Substitutions in a nanobody designed against chloramphenicol 3-O phosphotransferase

The target is chloramphenicol 3-O phosphotransferase from Pseudovibrio: MQTGRVVLLNGAPRAGKSSVACALQAQADSPWMNLGIDAILRHVTPAKMQPGIGLRPGGERKDLEDFVGRSYLALYKSIAAHANLGFNVIADVGHHDSYVNLNGNWALCLRELQDIEVMIVGVFCPLDDILERRLHSEGPYLTQCADGEIPKPILLWQEEVHKPGIYDLEIDTARKSPDECAKLILSELLKNRNFGARKMIIAAY

The starting nanobody, numbered sequentially rather than by an antibody scheme, is: EVQLVESGGGLVQTGDSLRLSCAASGSVTNLSIAAWFRQAPGKQRELVARVNSADEIRYADFAKVRFTISRDTAKQTVYLQMSSLRPEDTAVYYCAVYFNNDPYWGQGTQVTVSS

The predicted pose of the binder on its target:
């Protein structure tokens, strides 16, 4: 049985990762399993255990970081299990090193995908577009004008999620639709390259 | 065995330019990802510029206007052209590449920018 291929989508919340994953599933000639940290946390984890803001950069919930680390490791072990059974996997993640204790977690997780073909895609979305998407999602009356400040976690996501900045492919969801992004990802997979971002990220830690 | 040799660093003044080079020695088949990182004293290593296998280039915000990454596949060499240097650019600059199915790092070259 041939091992399945893995596409990791890394980027900030509201950068468009889930829309790209769904578009890829719809366009691909073979089935792709859609996994991600949100799926584990929303549908698998008891509500009182969900880390909520413990996932974002800034170290605000040191007490949740062990659970976050174990949740990510469980996700990556599941990705590996699917791939080793011959399933292709697309997974959205948001890795950063702005925790109190959990730094280096991405490299630890990426080691679980040894001997699996992995393409790591950076999902970029400019700050202004992120802010516009938040206003649409949260309603038109939030976060206005009183002081004009951008919430710190949004700024930290922009600063932290793309470190160390190594990707096999980058997409910008303000410039390309989810369908166009998915088409680009599938096109790069067909080129059958030996993708190096996984090993370079591990080595950067 | 493959080794990366960085060169082109040194002591310069504010406003000067430098060109860093990173040459791979030995038997090299493909360069697919190439990057420059830097580490200032007491700070974490940070990306300066990177070109990936899709020929996409990304710069850190501090580098976008002033620095240019390029590569010469025939010479298996990666370059960083640095202009309008500032004291805050003082750091050890590291080359990192992916080829032959493994990542490689250079030993670093010092860039010092005086006021």
């Amino acid at each position: 049985m041939q091992t399945g291929r893995v596409v990791l989508l890394n980027g900030a919340p509201r950068a468009g990762k889930s829309s790209v994953a769904c578009a890829l599933q719809a366009q691909a000639d073979s089935p792709w399993m859609n996994l991600g940290i949100d799926a584990i946390l929303r549908h698998v984890t008891p509500a009182k255990m969900q880390p909520g803001i413990g996932l974002r950069p800034g170290g605000e919930r040191k007490d949740l970081e062990d659970f976050v680390g174990r949740s990510y490791l469980a996700l990556y072990k599941s990705i590996a299990a699917h791939a080793n059974l011959g399933f292709n996997v697309i997974a959205d993640v948001g890795h950063h090193d702005s925790y109190v204790n959990l730094n280096g977690n991405w490299a630890l997780c990426l080691r679980e995908l040894q001997d699996i073909e992995v393409m790591i895609v950076g999902v970029f979305c400019p700050l202004d577009d992120i802010l516009e998407r938040r206003l649409h999602s949260e309603g038109p009356y939030l976060t206005q004008c009183a002081d004009g400040e951008i919430p710190k976690p949004i700024l930290l996501w922009q600063e932290e999620v793309h470190k160390p900045g190594i990707y096999d492919l980058e997409i910008d969801t303000a410039r390309k639709s989810p369908d166009e992004c998915a088409k680009l990802i599938l096109s790069e997979l067909l080129k059958n390259r030996n993708f190096g971002a996984r090993k370079m990220i591990i080595a950067a830690y | 065995e493959v080794q990366l040799v960085e060169s082109g660093g040194g002591l310069v003044q504010t406003g000067d330019s430098l060109r860093l080079s990173c040459a791979a020695s030995g038997s090299v088949t493909n360069l697919s990802i190439a990057a420059w990182f830097r580490q200032a004293p007491g700070k974490q290593r940070e990306l300066v510029a990177r070109v990936n296998s899709a020929d996409e280039i990304r710069y850190a915000d501090f580098a976008k206007v002033r620095f240019t990454i390029s590569r010469d596949t025939a010479k298996q060499t990666v370059y960083l052209q640095m202009s309008s240097l500032r004291p805050e650019d003082t750091a050890v600059y590291y080359c990192a590449v992916y080829f032959n199915n493994d990542p490689y790092w250079g030993q670093g070259t010092q860039v010092t920018v005086s006021s």

All structures and binding outcomes here are computed predictions, not measurements.

1. The first mutant changes I to L at position 33 (CDR1), R to V at 58 (CDR2) and V to I at 97 (CDR3). Predicted binding is far weaker than for the starting design, which remains the baseline. There, I33 packs against target I166, G196, A197 and M200, R58 lies against target F124 and forms a salt bridge with E170, and V97 grazes target M200. The mutant cannot be placed reliably, so no single substitution can be blamed.

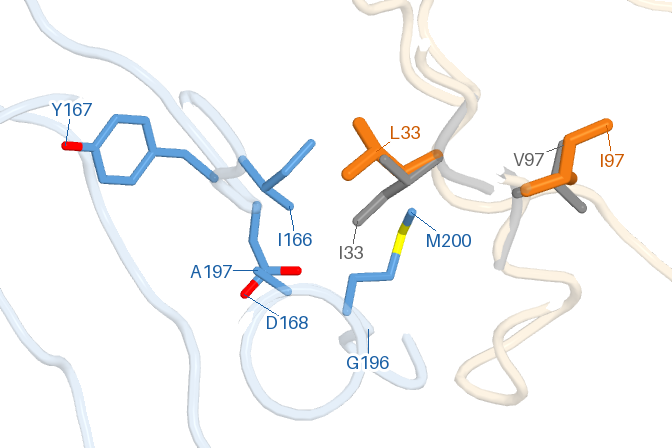
Positions 33 (I to L) and 97 (V to I), overlaid on the baseline pose near target I166, G196 and M200, with old side chains gray, new ones orange and target residues blue. In every panel, a dashed line is a polar contact in that particular model; only those that persist from model to model count as bonds in the text.

2. This mutant combines I to N at position 33 with S to W at 53 and A to Q at 54, both in CDR2. Predicted binding is much weaker, and no dependable complex emerges. Asparagine brings a polar amide to the largely nonpolar site of I33. The other substitutions add bulk where the S53 backbone hydrogen-bonds to target R193 and A54 skims target D168, L169, E188 and R193. Any of these could be responsible.

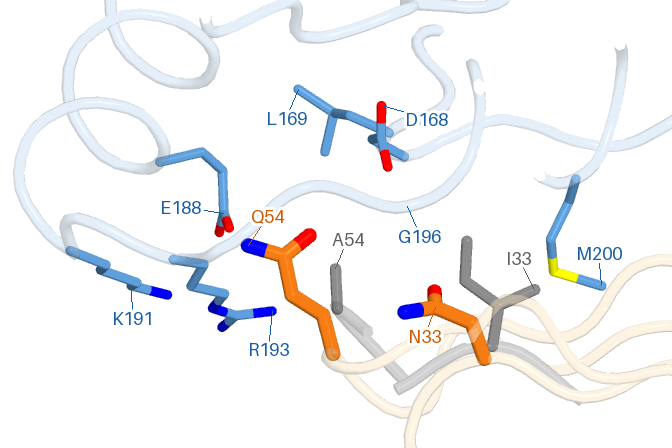
I to N at 33 and A to Q at 54, overlaid on the baseline pose near target D168, R193 and M200.

3. Changing Y to Q at position 98, in CDR3, makes predicted binding far weaker. The tyrosine covers target F195, G196, K199 and M200, whereas glutamine reaches only G196. Binder N52 also loses its hydrogen bond to the backbone of target D168. In this sequence background, the penalty may reflect that wider loosening as well as the lost packing.

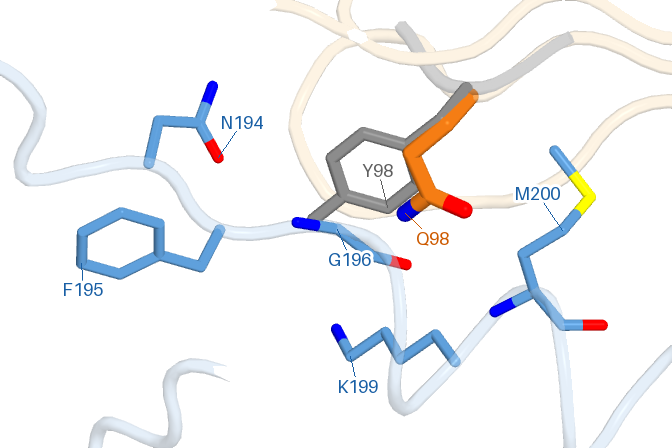
Y to Q at 98, with target F195, G196, K199 and M200.

4. CDR2 receives N to Y at position 52, S to N at 53 and A to D at 54. The result is much weaker predicted binding, with no trustworthy pose. Tyrosine replaces the amide that bonds to the backbone of target D168, and aspartate puts negative charge near target D168 and E188. Crowding and repulsion are plausible but unproven causes.

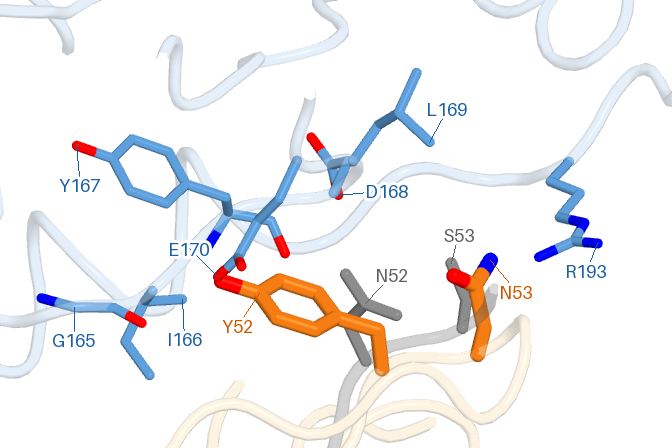
N to Y at 52 and S to N at 53, overlaid on the baseline pose near target D168 and R193.

5. With A to F at position 54 alone, predicted binding is far weaker. The alanine only brushes target D168, L169, E188 and R193, yet the mutant has no convincing placement. This mostly charged site probably has little room for a larger side chain, which would also fit the results with glutamine and aspartate there.

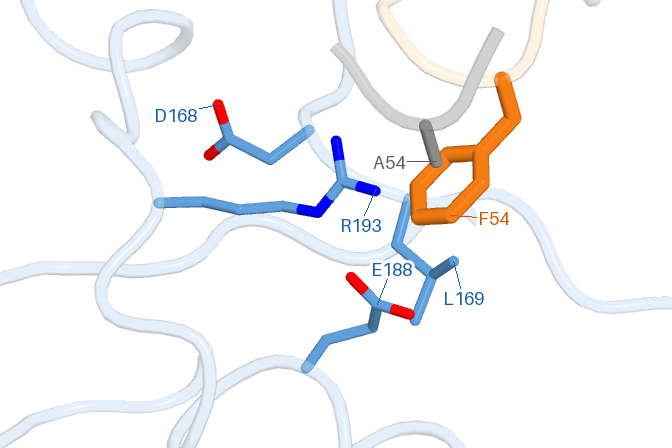
A to F at 54, with target D168, L169, E188 and R193.

6. The substitutions are R to G at position 50 and E to L at 56, in CDR2, and N to D at 101, in CDR3. Predicted binding is stronger, and this mutant becomes the baseline. Glycine gives up the arginine's salt bridge with target E170, its hydrogen bond to the G165 backbone and its packing against I166. Leucine loses the glutamate's hydrogen bond to the target E170 backbone and only grazes L169 and E170, but it removes a negative charge close to that acid. D101 keeps a backbone hydrogen bond to target K199 and drops the bond to N194, which binder N30 and S32 now contact. Binder N52 loses its bond to target D168, and Y98 leaves target F195. Relief of repulsion may outweigh these losses, although no substitution is isolated.

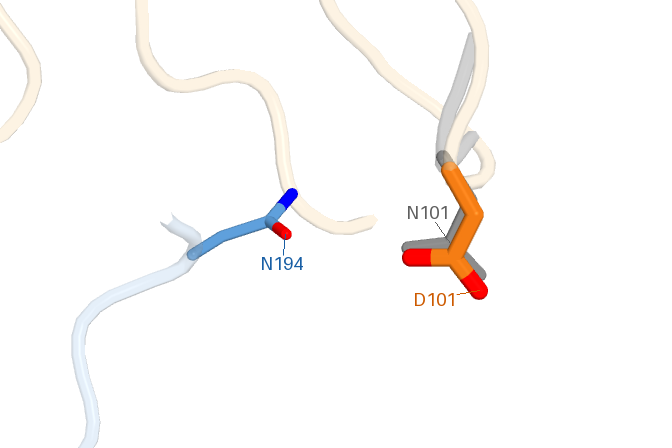
N to D at 101, with target N194.

7. Substituting L to Q at position 56 gives stronger predicted binding, and the baseline now carries G50, Q56 and D101. Glutamine packs against target E170 and hydrogen-bonds to its backbone, as the original glutamate did. The neutral amide probably helps by restoring those contacts without the repulsion. Elsewhere, target N194 trades binder N30 and S32 for hydrogen bonds with Y98 and D101, and Y98 returns to target F195.

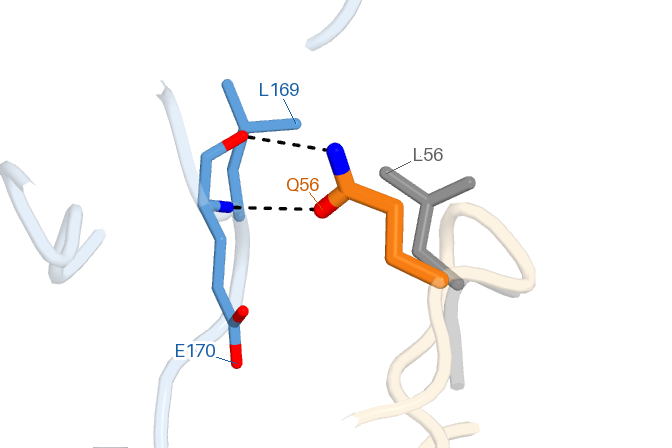
L to Q at 56, with target L169 and E170.

8. For I to T at position 33, Q to S at 56 and D to S at 101, predicted binding is far weaker, and the pose is uncertain. All three side chains shrink. This could cost the packing of I33 against target G196, A197 and M200, the bond from Q56 to target E170, or the bond from D101 to target N194. Their effects cannot be separated.

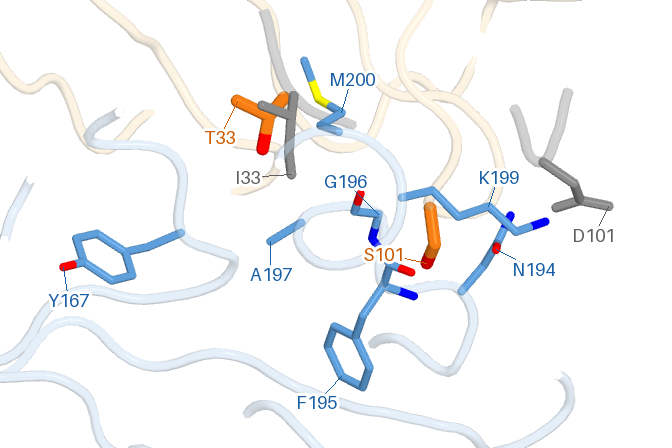
I to T at 33 and D to S at 101, overlaid on the baseline pose near target N194, G196 and M200.

9. A to P at position 96, at the base of CDR3, leaves predicted binding about the same. Alanine just reaches target M200, and the proline ring packs against it. The extra nonpolar contact brings no clear benefit, and the baseline keeps A96.

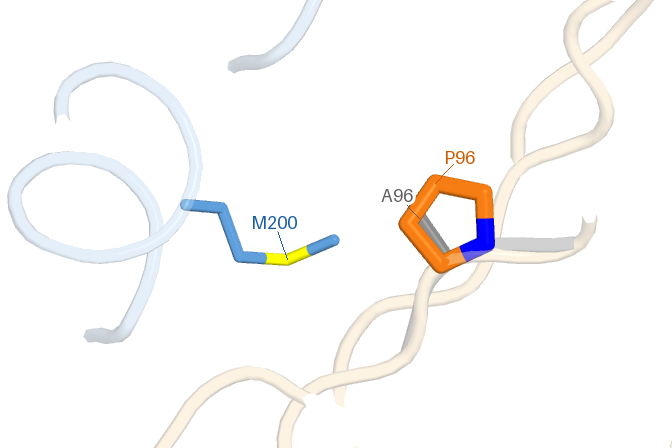
A to P at 96, with target M200.

10. Predicted binding is essentially unchanged by S to G at position 53. In the baseline, serine lies at the edge of contact with target D168 and N192, and glycine still grazes D168. The hydroxyl appears to contribute little, and the substitution is not adopted.

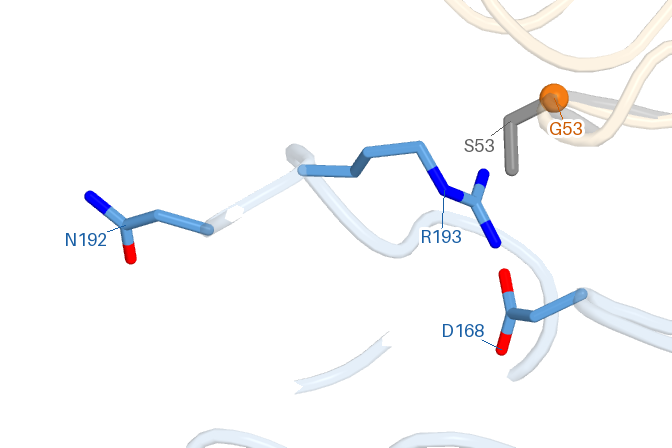
S to G at 53, with target D168, N192 and R193.

11. The mutant with R to K at position 58 matches the baseline in predicted binding. Lysine preserves the salt bridge with target E170 and exchanges packing against F124 for packing and a backbone hydrogen bond at G165. Binder Y98 now rests against target N194 without bonding to it. Either positive side chain seems to suit E170, and R58 stays.

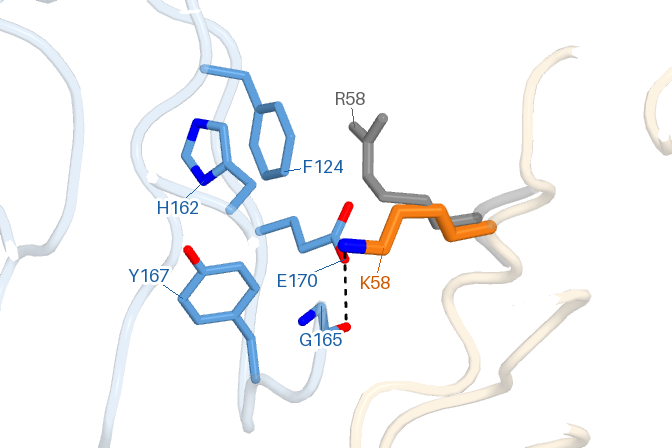
R to K at 58, with target F124, G165 and E170.

12. S to Y at position 53 makes predicted binding weaker. The ring packs against target D168, R193 and F195, far more contact than serine makes, but binder D102 loses its salt bridge with target K199. Since glycine is tolerated, the added bulk may shift the nanobody unfavorably, though the contacts alone do not establish this.

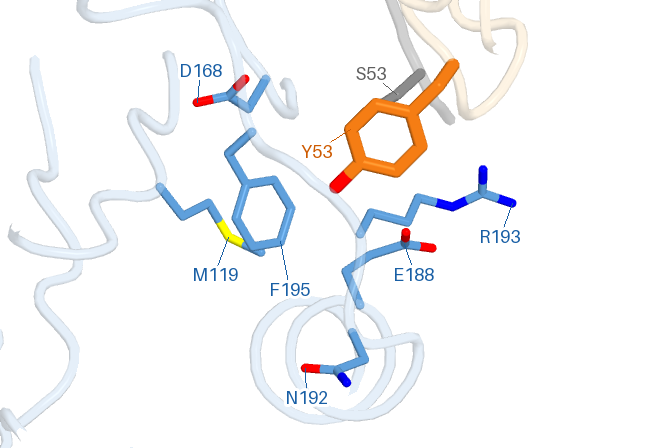
S to Y at 53, with target D168, R193 and F195.

13. Changing N to D at position 30, in CDR1, has no clear effect on predicted binding. Neither residue holds a consistent contact with the target, which probably explains why the added charge matters little. N30 is retained.

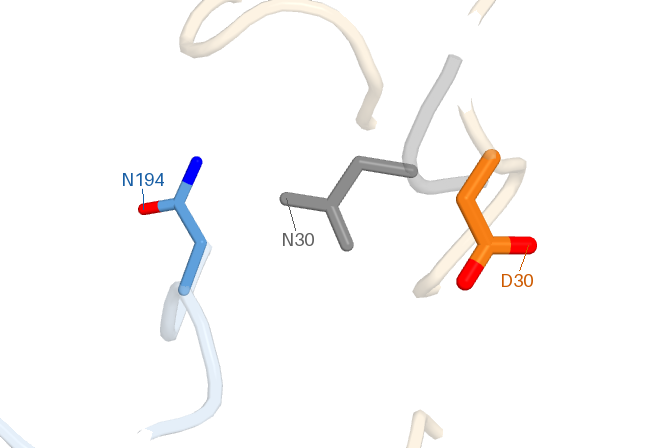
N to D at 30, with target N194.

14. This CDR3 mutant carries V to I at position 97, Y to L at 98 and D to E at 101. Predicted binding is weaker. Like valine, I97 only skims target M200. Leucine keeps contact with target G196 and M200 but loses F195, K199 and the tyrosine's hydrogen bond to N194. E101 preserves the bonds to target N194 and K199 and adds packing against N194, while the binder S53 backbone regains its bond to target R193. Position 98 shows the most visible loss but is not isolated as the cause.

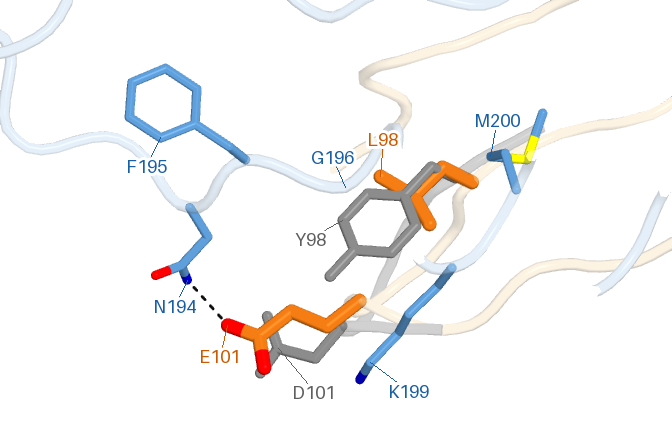
Y to L at 98 and D to E at 101, with target N194, F195, K199 and M200.

15. With D to Y at position 102, in CDR3, predicted binding stays about level. The aspartate's salt bridge with target K199 disappears, and tyrosine finds no lasting contact. The baseline keeps D102, but the bridge appears dispensable, so its loss alone is unlikely to explain mutant 12.

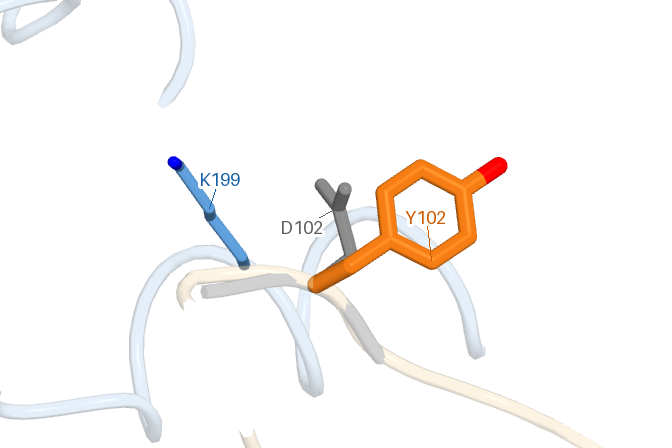
D to Y at 102, with target K199.

16. Y to S at position 98 leaves predicted binding roughly unchanged, and the baseline stands. Serine touches only target M200, giving up N194, F195, G196 and K199. Binder D101 exchanges its bonds to target N194 and K199 for packing against N194 and a hydrogen bond to the G196 backbone, which may compensate. Tyrosine is therefore not essential here. The much poorer result with glutamine comes from the starting background, and the contacts do not fully explain the difference.

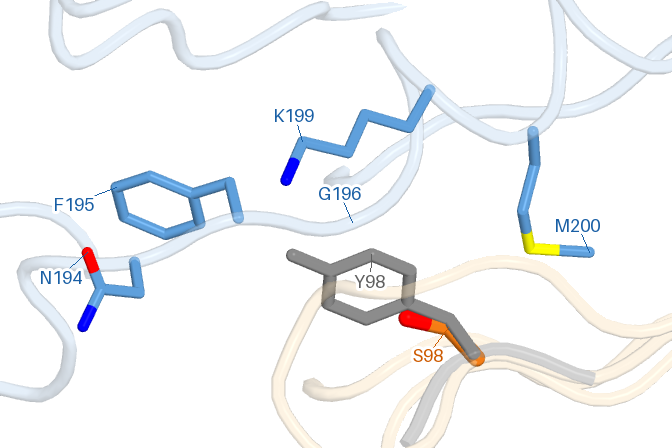
Y to S at 98, with target N194, F195, G196, K199 and M200.

The best design overall is mutant 7, with R to G at position 50, E to Q at 56 and N to D at 101. Its modelled interface is confident, and its predicted binding is far stronger than that of the starting design.

Its sequence is: EVQLVESGGGLVQTGDSLRLSCAASGSVTNLSIAAWFRQAPGKQRELVAGVNSADQIRYADFAKVRFTISRDTAKQTVYLQMSSLRPEDTAVYYCAVYFNDDPYWGQGTQVTVSS

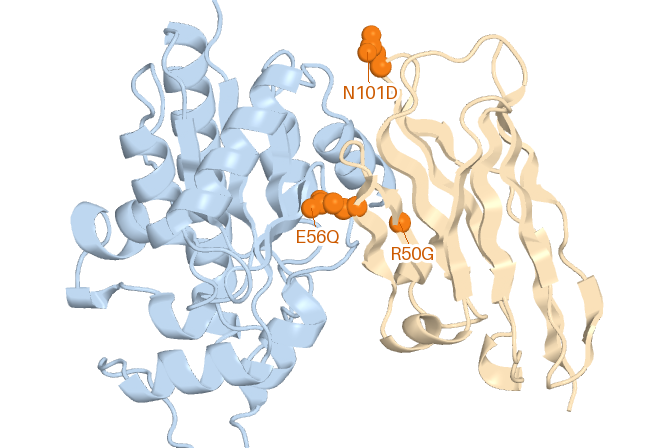
The final complex, with the target pale blue, the nanobody pale orange and side chains that differ from the start as orange spheres.

Against this target, the predictions favor nonpolar cover for the helical surface from G196 to A204, supplied by binder I33, Y98, P103 and W105. Isoleucine is the safest choice at 33, although its replacements are tested only in combination. Tyrosine at 98 gives broad contact, with serine tolerated in the final background. Framework F37 and L47 cover the target loop from P164 to I166, and R45 bonds to the backbone of target A204; these positions are not varied.

At target E170, on a strand, the predictions favor a neutral hydrogen-bonding glutamine at binder position 56 and arginine or lysine at 58, with no need for arginine at 50. Binder D101 bonds to target N194 and K199, though its own benefit is not isolated, and the salt bridge from D102 appears optional. The choices to avoid are bulky side chains at binder positions 53 and 54 and, probably, a negative charge at 56 beside target E170.